# Designing a minibinder against a heavy metal-binding domain-containing protein

How can a small protein cover a surface that mixes oily side chains with polar groups? This site spans strands, helices and loops. Burying its nonpolar residues can pay, but any polar group stripped of water needs a new partner. The target is a heavy metal-binding domain-containing protein from unclassified Gammaproteobacteria, possibly just one domain of it, and the binder has 64 residues.

Target sequence: MAVALLIAFTPHQNFLPKGIVLPAKITRAPISPDQVTIYNQAPSGDFTRLGDIHIEQAFTVLNAQTKDLLIQKVKDMAASIGANGVIVTLLVPSKQLRPMIIFYGAAIYSPSQTTGSKK

Starting binder: DDYYILFKSDDDYPSYGLYARKKGDKYYYIFIYYDKKKGTYTIEELDKEEASLYLIVFHFFFNN

Modelled complex:
Amino acid sequence: MAVALLIAFTPHQNFLPKGIVLPAKITRAPISPDQVTIYNQAPSGDFTRLGDIHIEQAFTVLNAQTKDLLIQKVKDMAASIGANGVIVTLLVPSKQLRPMIIFYGAAIYSPSQTTGSKK
Amino acid sequence: DDYYILFKSDDDYPSYGLYARKKGDKYYYIFIYYDKKKGTYTIEELDKEEASLYLIVFHFFFNN
């Protein structure tokens, strides 16, 4: 009985996102991840592309914890090259044996960034 | 037959979208995205189960 209870608590939420940053030629000094905005649509006004973000995250359930881990990873990676924005360029499930979220984003810097493009 | 946008990104920066087309009593699902390696758009035809999962993942992330 005790062994069965331990098995029942196998943590599916322990699938941490894994990714890489592909910096462009010019980047910026790191900033706080809290200053990063994620866009489905490009923000209005001018912006500079600082690089690309590629993330994979295994999942068994698409719950709030899975989403929060992914969002935090996106913001951490963008902030590391000074991006205050990420435009989502691909967000799809993997066709692999293990279900994965595939996230591609363009890391950008917008000096006059607005928050009109909310999720 | 009409043509439905299930979701799409911004048209002005590398775009992606999931579309449905009704032909008779059947639905056909097309996912289109910009493939940066190829420098062109890629078109994937999806069955109903695949399209549903794509839609679920999109709404999971964007809360739409």

All structures and binding effects described here are computational predictions rather than measurements. Each round applies script-chosen edits to the parent, the best design so far, and is judged against it.

## Round 1: Y16V/Y33F/L46D

Y16V/Y33F/L46D sharply lowers predicted affinity, leaving no reliable binding pose. In the parent, binder strand residue Tyr16 hydrogen-bonds to target Asn40 and covers Val88, Thr89 and Leu90, while binder Tyr33 also meets Leu90. Valine probably cannot span that patch, although the other edits may contribute.

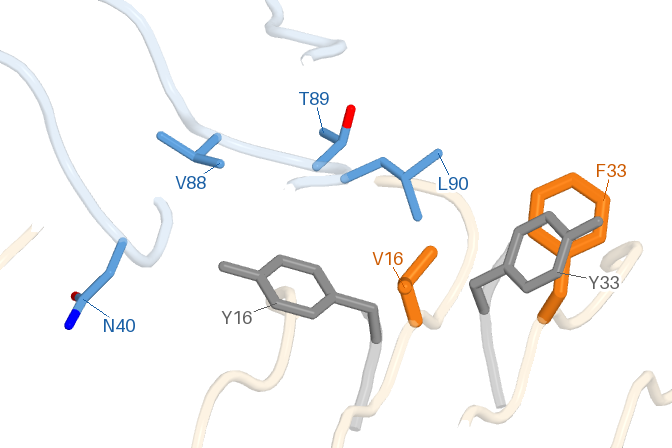
Y16V and Y33F near target Asn40 and Val88 to Leu90, with old side chains gray, new ones orange and target residues blue. These views use one predicted model apiece and draw its polar contacts as dashes; a bond that most other predictions lack is treated as absent in the text.

## Round 2: Y13W/Y33V/L46A

With Y13W/Y33V/L46A, the modelled interface deteriorates severely, and the binder cannot be placed with confidence. Its loop residue Tyr13 normally lies against target Ile87, Thr89 and Ala106. Tryptophan may be too bulky there, while valine at 33 may fall short of target Leu90.

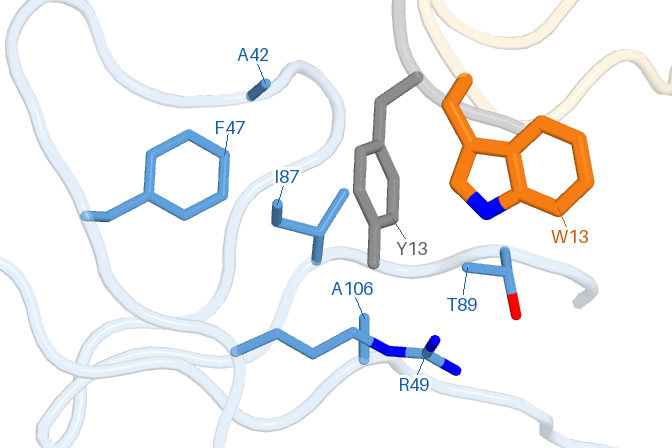
Y13W beside target Ile87, Thr89 and Ala106.

## Round 3: K8A/F61Y/F62A

K8A/F61Y/F62A is predicted to destabilize the complex greatly, and no trustworthy pose emerges. Binder helix residue Phe61 occupies a pocket of target Ile38, Leu70, Ile71, Leu91 and Phe103, where a hydroxyl would probably lack a partner. Alanine also removes the Phe62 ring that covers target Asn40, Val88 and Leu91.

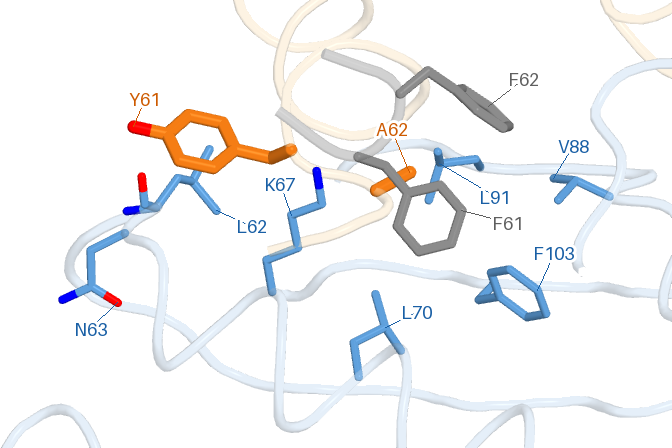
F61Y and F62A laid onto the parent's pose, near target Leu70, Val88, Leu91 and Phe103.

## Round 4: Y16F/I56Q/N64D

Predicted affinity increases with Y16F/I56Q/N64D, which becomes the parent. Binder Phe16 gives up the hydrogen bond to target Asn40 but keeps Val88 to Leu90 and adds Leu91. Binder Phe58 also switches from Asn40 to Leu91. Positions 56 and 64 hardly engage the target, so better nonpolar packing is a plausible explanation, though no edit is tested alone.

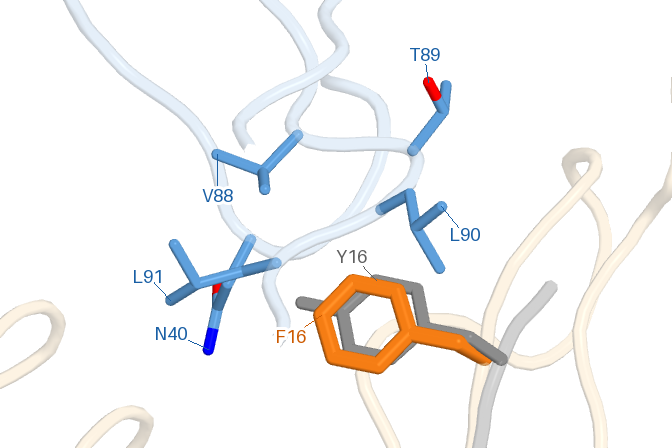
Y16F beside target Asn40 and Val88 to Leu91.

## Round 5: F31Y/E50H/L53V

F31Y/E50H/L53V brings a steep fall in predicted affinity, with no dependable pose. Binder Phe31 rests on target Leu90 and Val92, which offer a hydroxyl little. On the binder helix, histidine forfeits the Glu50 salt bridge to target Lys95, and valine shortens the side chain facing Pro93. Any of these could matter.

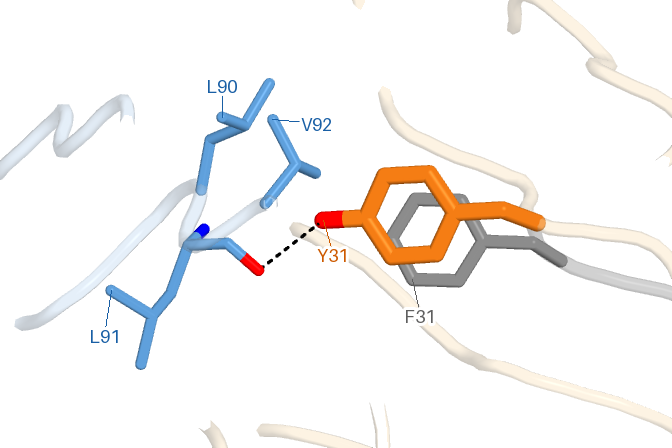
F31Y beside target Leu90, Leu91 and Val92.

## Round 6: S9V/Y54H/F60L

The modelled interface deteriorates with S9V/Y54H/F60L. Binder Val9 gains contact with target Asn40, and His54 still covers Val92 and Pro93. Leu60 keeps target Leu62 and Lys67 but trades Thr66 and Ile101 for Asn63. Binder Phe58 loses Leu91, and Phe61 loses its backbone hydrogen bond to Lys67. The helix may sit less well, but the cause is not isolated.

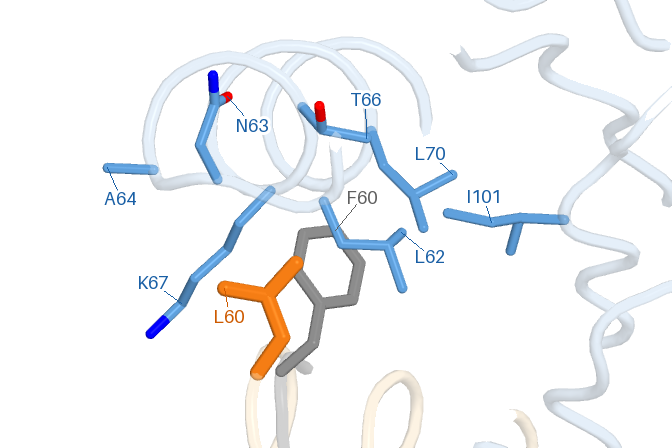
F60L among target Leu62, Asn63, Thr66, Lys67 and Ile101.

## Round 7: S15Y/F61V/N63W

S15Y/F61V/N63W is predicted to destabilize the complex strongly. Of the pocket that binder Phe61 fills, valine reaches only target Leu91. Trp63 loses the hydrogen bond from binder Asn63 to target Lys67, and the salt bridge to Lys95 also goes. Tyr15 adds packing on target Thr89, apparently too little to offset these losses.

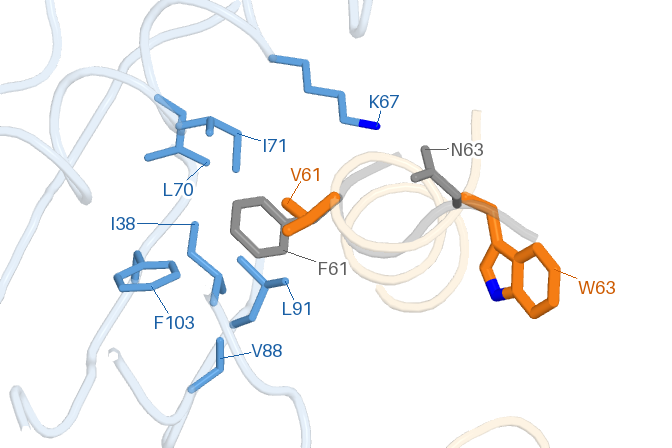
F61V and N63W near target Ile38, Lys67, Leu70, Leu91 and Phe103.

## Round 8: S9K/F16L/F58M

After S9K/F16L/F58M, predicted affinity drops sharply and the pose is unresolved. Binder Phe16 and Phe58 both touch target Leu91 in the parent. Their replacements remain hydrophobic but lack flat rings, suggesting that shape matters. Lysine at 9 also brings a charge near target Asn40 and Gln41.

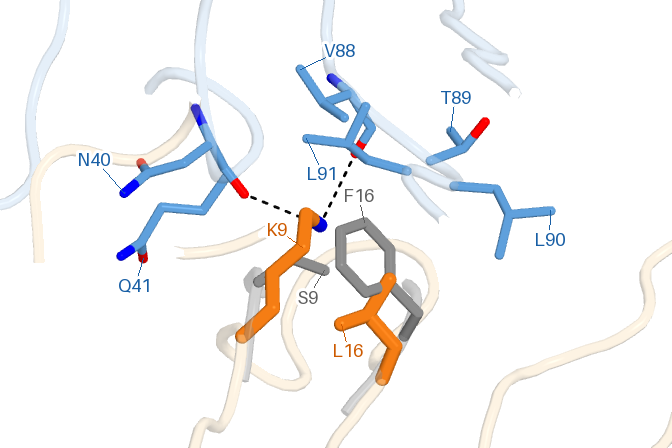
F16L and S9K near target Asn40, Gln41 and Val88 to Leu91.

## Round 9: V57F/F60I/F61D

V57F/F60I/F61D severely degrades the modelled interface, leaving no credible pose. Aspartate at 61 would put a charge into the target's hydrophobic pocket, which is usually very costly. A ring replacing binder Val57 may also crowd target Leu91 and Pro93, and isoleucine removes the ring at 60.

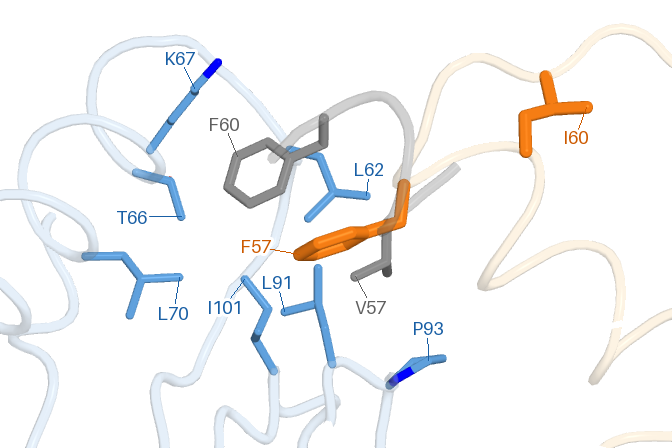
V57F and F60I laid onto the parent's pose, near target Leu62, Lys67, Leu91 and Pro93.

## Round 10: Y54L/F60M/F62A

Predicted affinity decreases greatly with Y54L/F60M/F62A, and the binder's placement is uncertain. Its helix loses rings facing target Val92 and Pro93, Leu62 and Ile101, and Val88 and Leu91. F62A, shared with round 3, removes the most bulk and is a suspect, without being isolated.

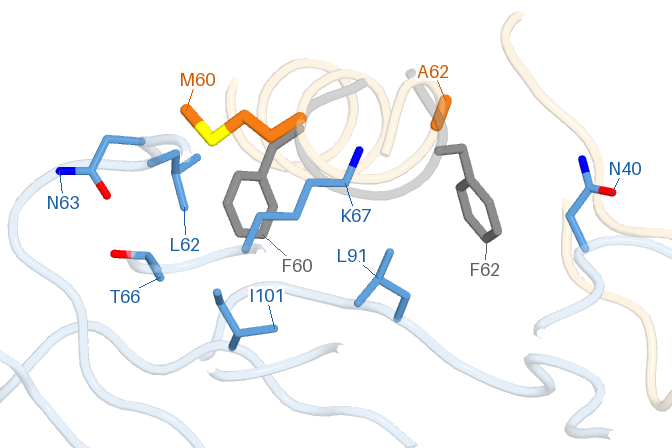
F60M and F62A laid onto the parent's pose, near target Asn40, Leu62, Leu91 and Ile101.

## Round 11: S15F/L53V/F60L

S15F/L53V/F60L is predicted to destabilize the complex. Binder Phe15 gains packing on target Thr89, and Val53 retains Pro93. As in round 6, Leu60 misses target Thr66 and Ile101, Phe58 leaves Leu91, and Phe61 loses its hydrogen bond. The repetition suggests that leucine at 60 alters how the helix sits.

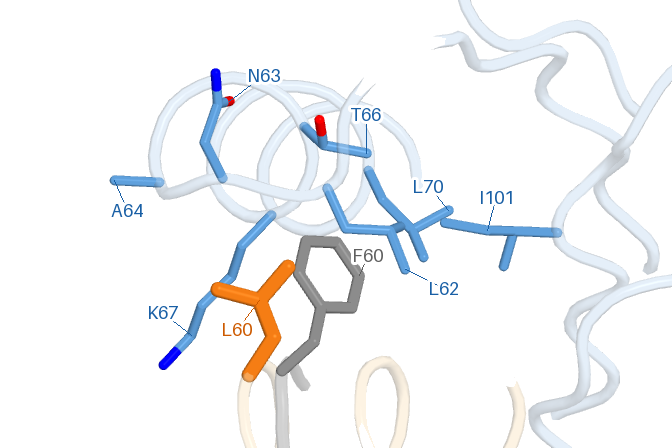
F60L beside target Leu62, Thr66, Lys67 and Ile101.

## Round 12: F31I/L53F/F60Y

The modelled interface fares far worse with F31I/L53F/F60Y, and no convincing pose remains. Binder Ile31 may cover target Leu90 and Val92 poorly, Phe53 may crowd Pro93, and Tyr60 brings a hydroxyl toward Leu62 and Ile101. These possibilities cannot be separated.

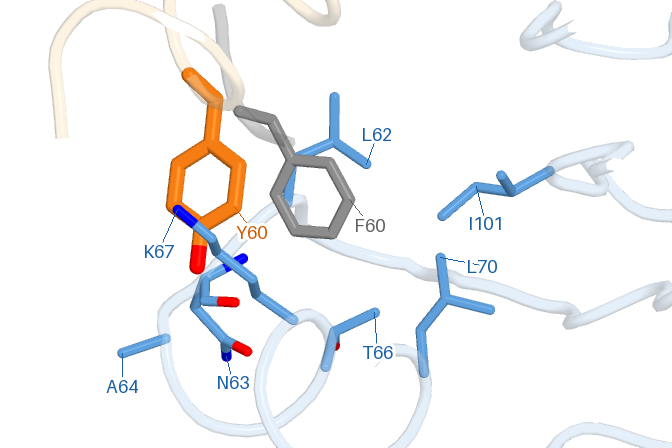
F60Y laid onto the parent's pose, near target Leu62, Thr66, Lys67 and Ile101.

## Round 13: S9R/F16P/Y54F

S9R/F16P/Y54F causes a large decrease in predicted affinity, with no reliable pose. Proline removes the binder ring covering target Val88 to Leu91 and, lacking a backbone NH, probably disrupts its own strand. Arg9 adds bulk and charge near target Asn40, whereas Y54F merely removes a hydroxyl near Val92 and Pro93.

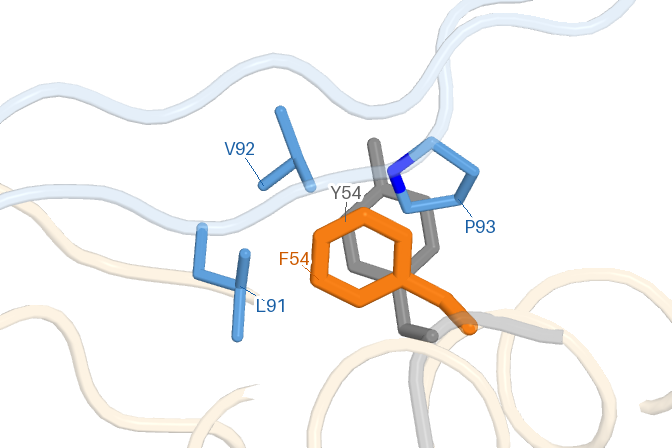
Y54F laid onto the parent's pose, beside target Leu91, Val92 and Pro93.

## Round 14: D11N/P14T/Y54F

With D11N/P14T/Y54F, the modelled interface improves greatly, and this design becomes the parent. Binder Asp11 has no steady contact, but Asn11 touches target Ile87 and hydrogen-bonds to the Val88 backbone. Pro14 only grazes target Thr89, whereas Thr14 packs against it and bonds to its backbone. Phe54 keeps target Val92 and Pro93, so Y54F is unlikely to explain round 13 by itself.

Nearby, binder Ser9 now hydrogen-bonds to target Asn40, Asp12 meets Phe47, and Tyr13 reaches Arg49. Binder Lys36 loses both an unfavorable approach to Arg49 and a salt bridge to Asp52, and Phe58 leaves Leu91. Satisfying the target strand's backbone plausibly drives the gain, though credit belongs to the edits together.

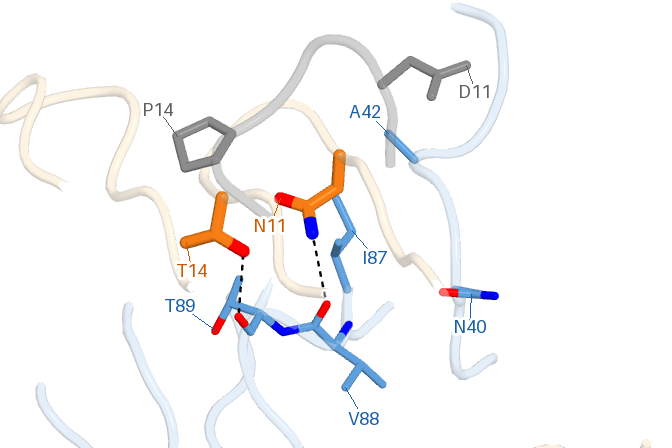
D11N and P14T near target Ile87, Val88 and Thr89, with the old binder laid onto the new pose.

## Round 15: F31M/V57I/F60L

F31M/V57I/F60L is predicted to destabilize the complex severely, leaving the pose undetermined. Binder Val57 nestles among target Leu62, Leu91, Val92 and Pro93, where even one more carbon may crowd. Methionine removes the ring over target Leu90 and Val92. Other F60L variants keep a pose, so that edit alone seems insufficient.

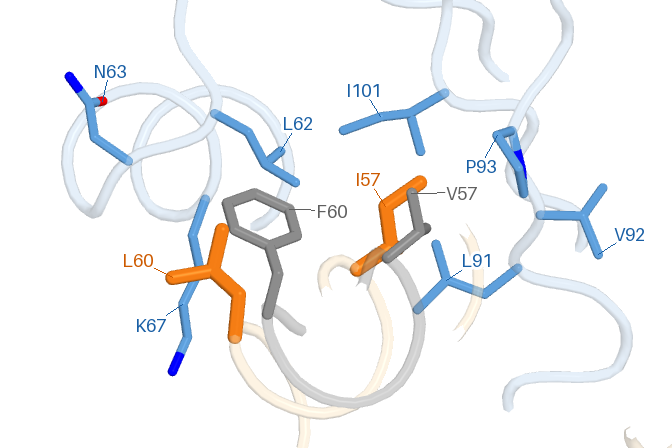
F60L and V57I near target Leu62, Lys67, Leu91 and Pro93.

## Round 16: S9V/D12P/F60L

Predicted affinity is essentially unchanged by S9V/D12P/F60L, and the parent stays. Binder Val9 loses the hydrogen bonds to target Asn40, while Pro12 adds Ala42 and Ile87 to its Phe47 contact. Leu60 again misses target Thr66 and Ile101. Binder Phe61 gains packing on Lys67 and Ile101 but loses Ile38 and its hydrogen bond. Gains and losses may simply cancel.

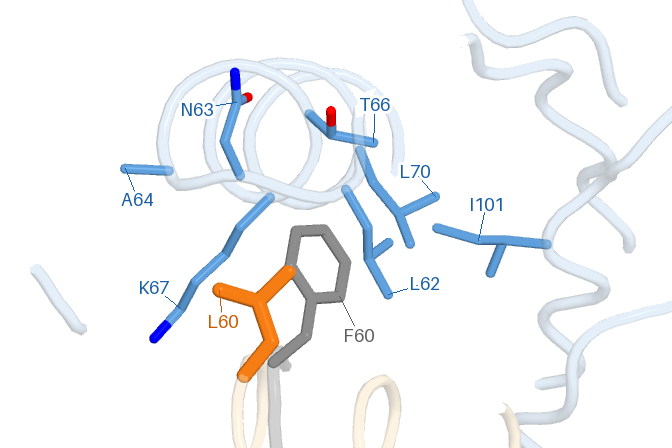
F60L near target Leu62, Asn63, Thr66, Lys67 and Ile101.

## What this target asks of a binder

The best design comes from round 14 and carries D11N/P14T/Y16F/Y54F/I56Q/N64D. Its modelled interface is confident and far better than the starting one.

Final binder: DDYYILFKSDNDYTSFGLYARKKGDKYYYIFIYYDKKKGTYTIEELDKEEASLFLQVFHFFFND

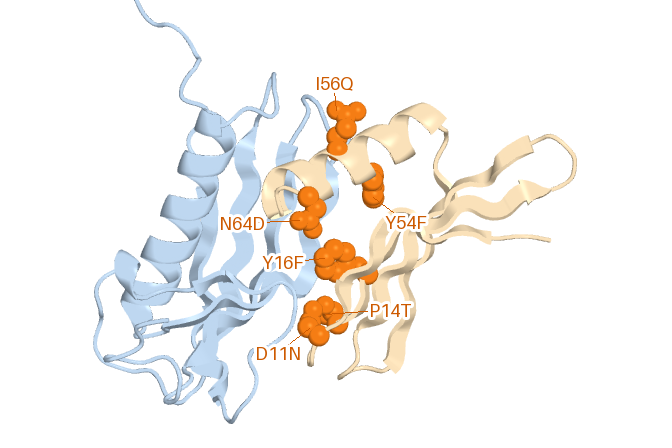
The final complex, with the target pale blue, the binder pale orange and side chains that differ from the start as orange spheres.

The predictions favor broad aromatic coverage of the target strand from Ile87 to Pro93, supplied by binder Tyr13, Phe16, Phe31, Tyr33, Phe54 and Phe62. They also favor small polar residues beside it: binder Asn11 and Thr14 bond to the target backbone, and the more replaceable Ser9 bonds to Asn40.

On the binder helix, the preferred arrangement has Phe61 in the pocket around target Leu70 and Phe103, compact Val57 by Leu91, Leu53 on Pro93 and Glu50 paired with Lys95. Phenylalanine is the safer choice at 60, although leucine is tolerated in one combination.

Because edits come in groups, the warnings are inferences. The predictions argue against shrinking or adding polarity to position 61, removing the rings at 16, 31 or 62, enlarging 57, and placing long positive side chains at 9.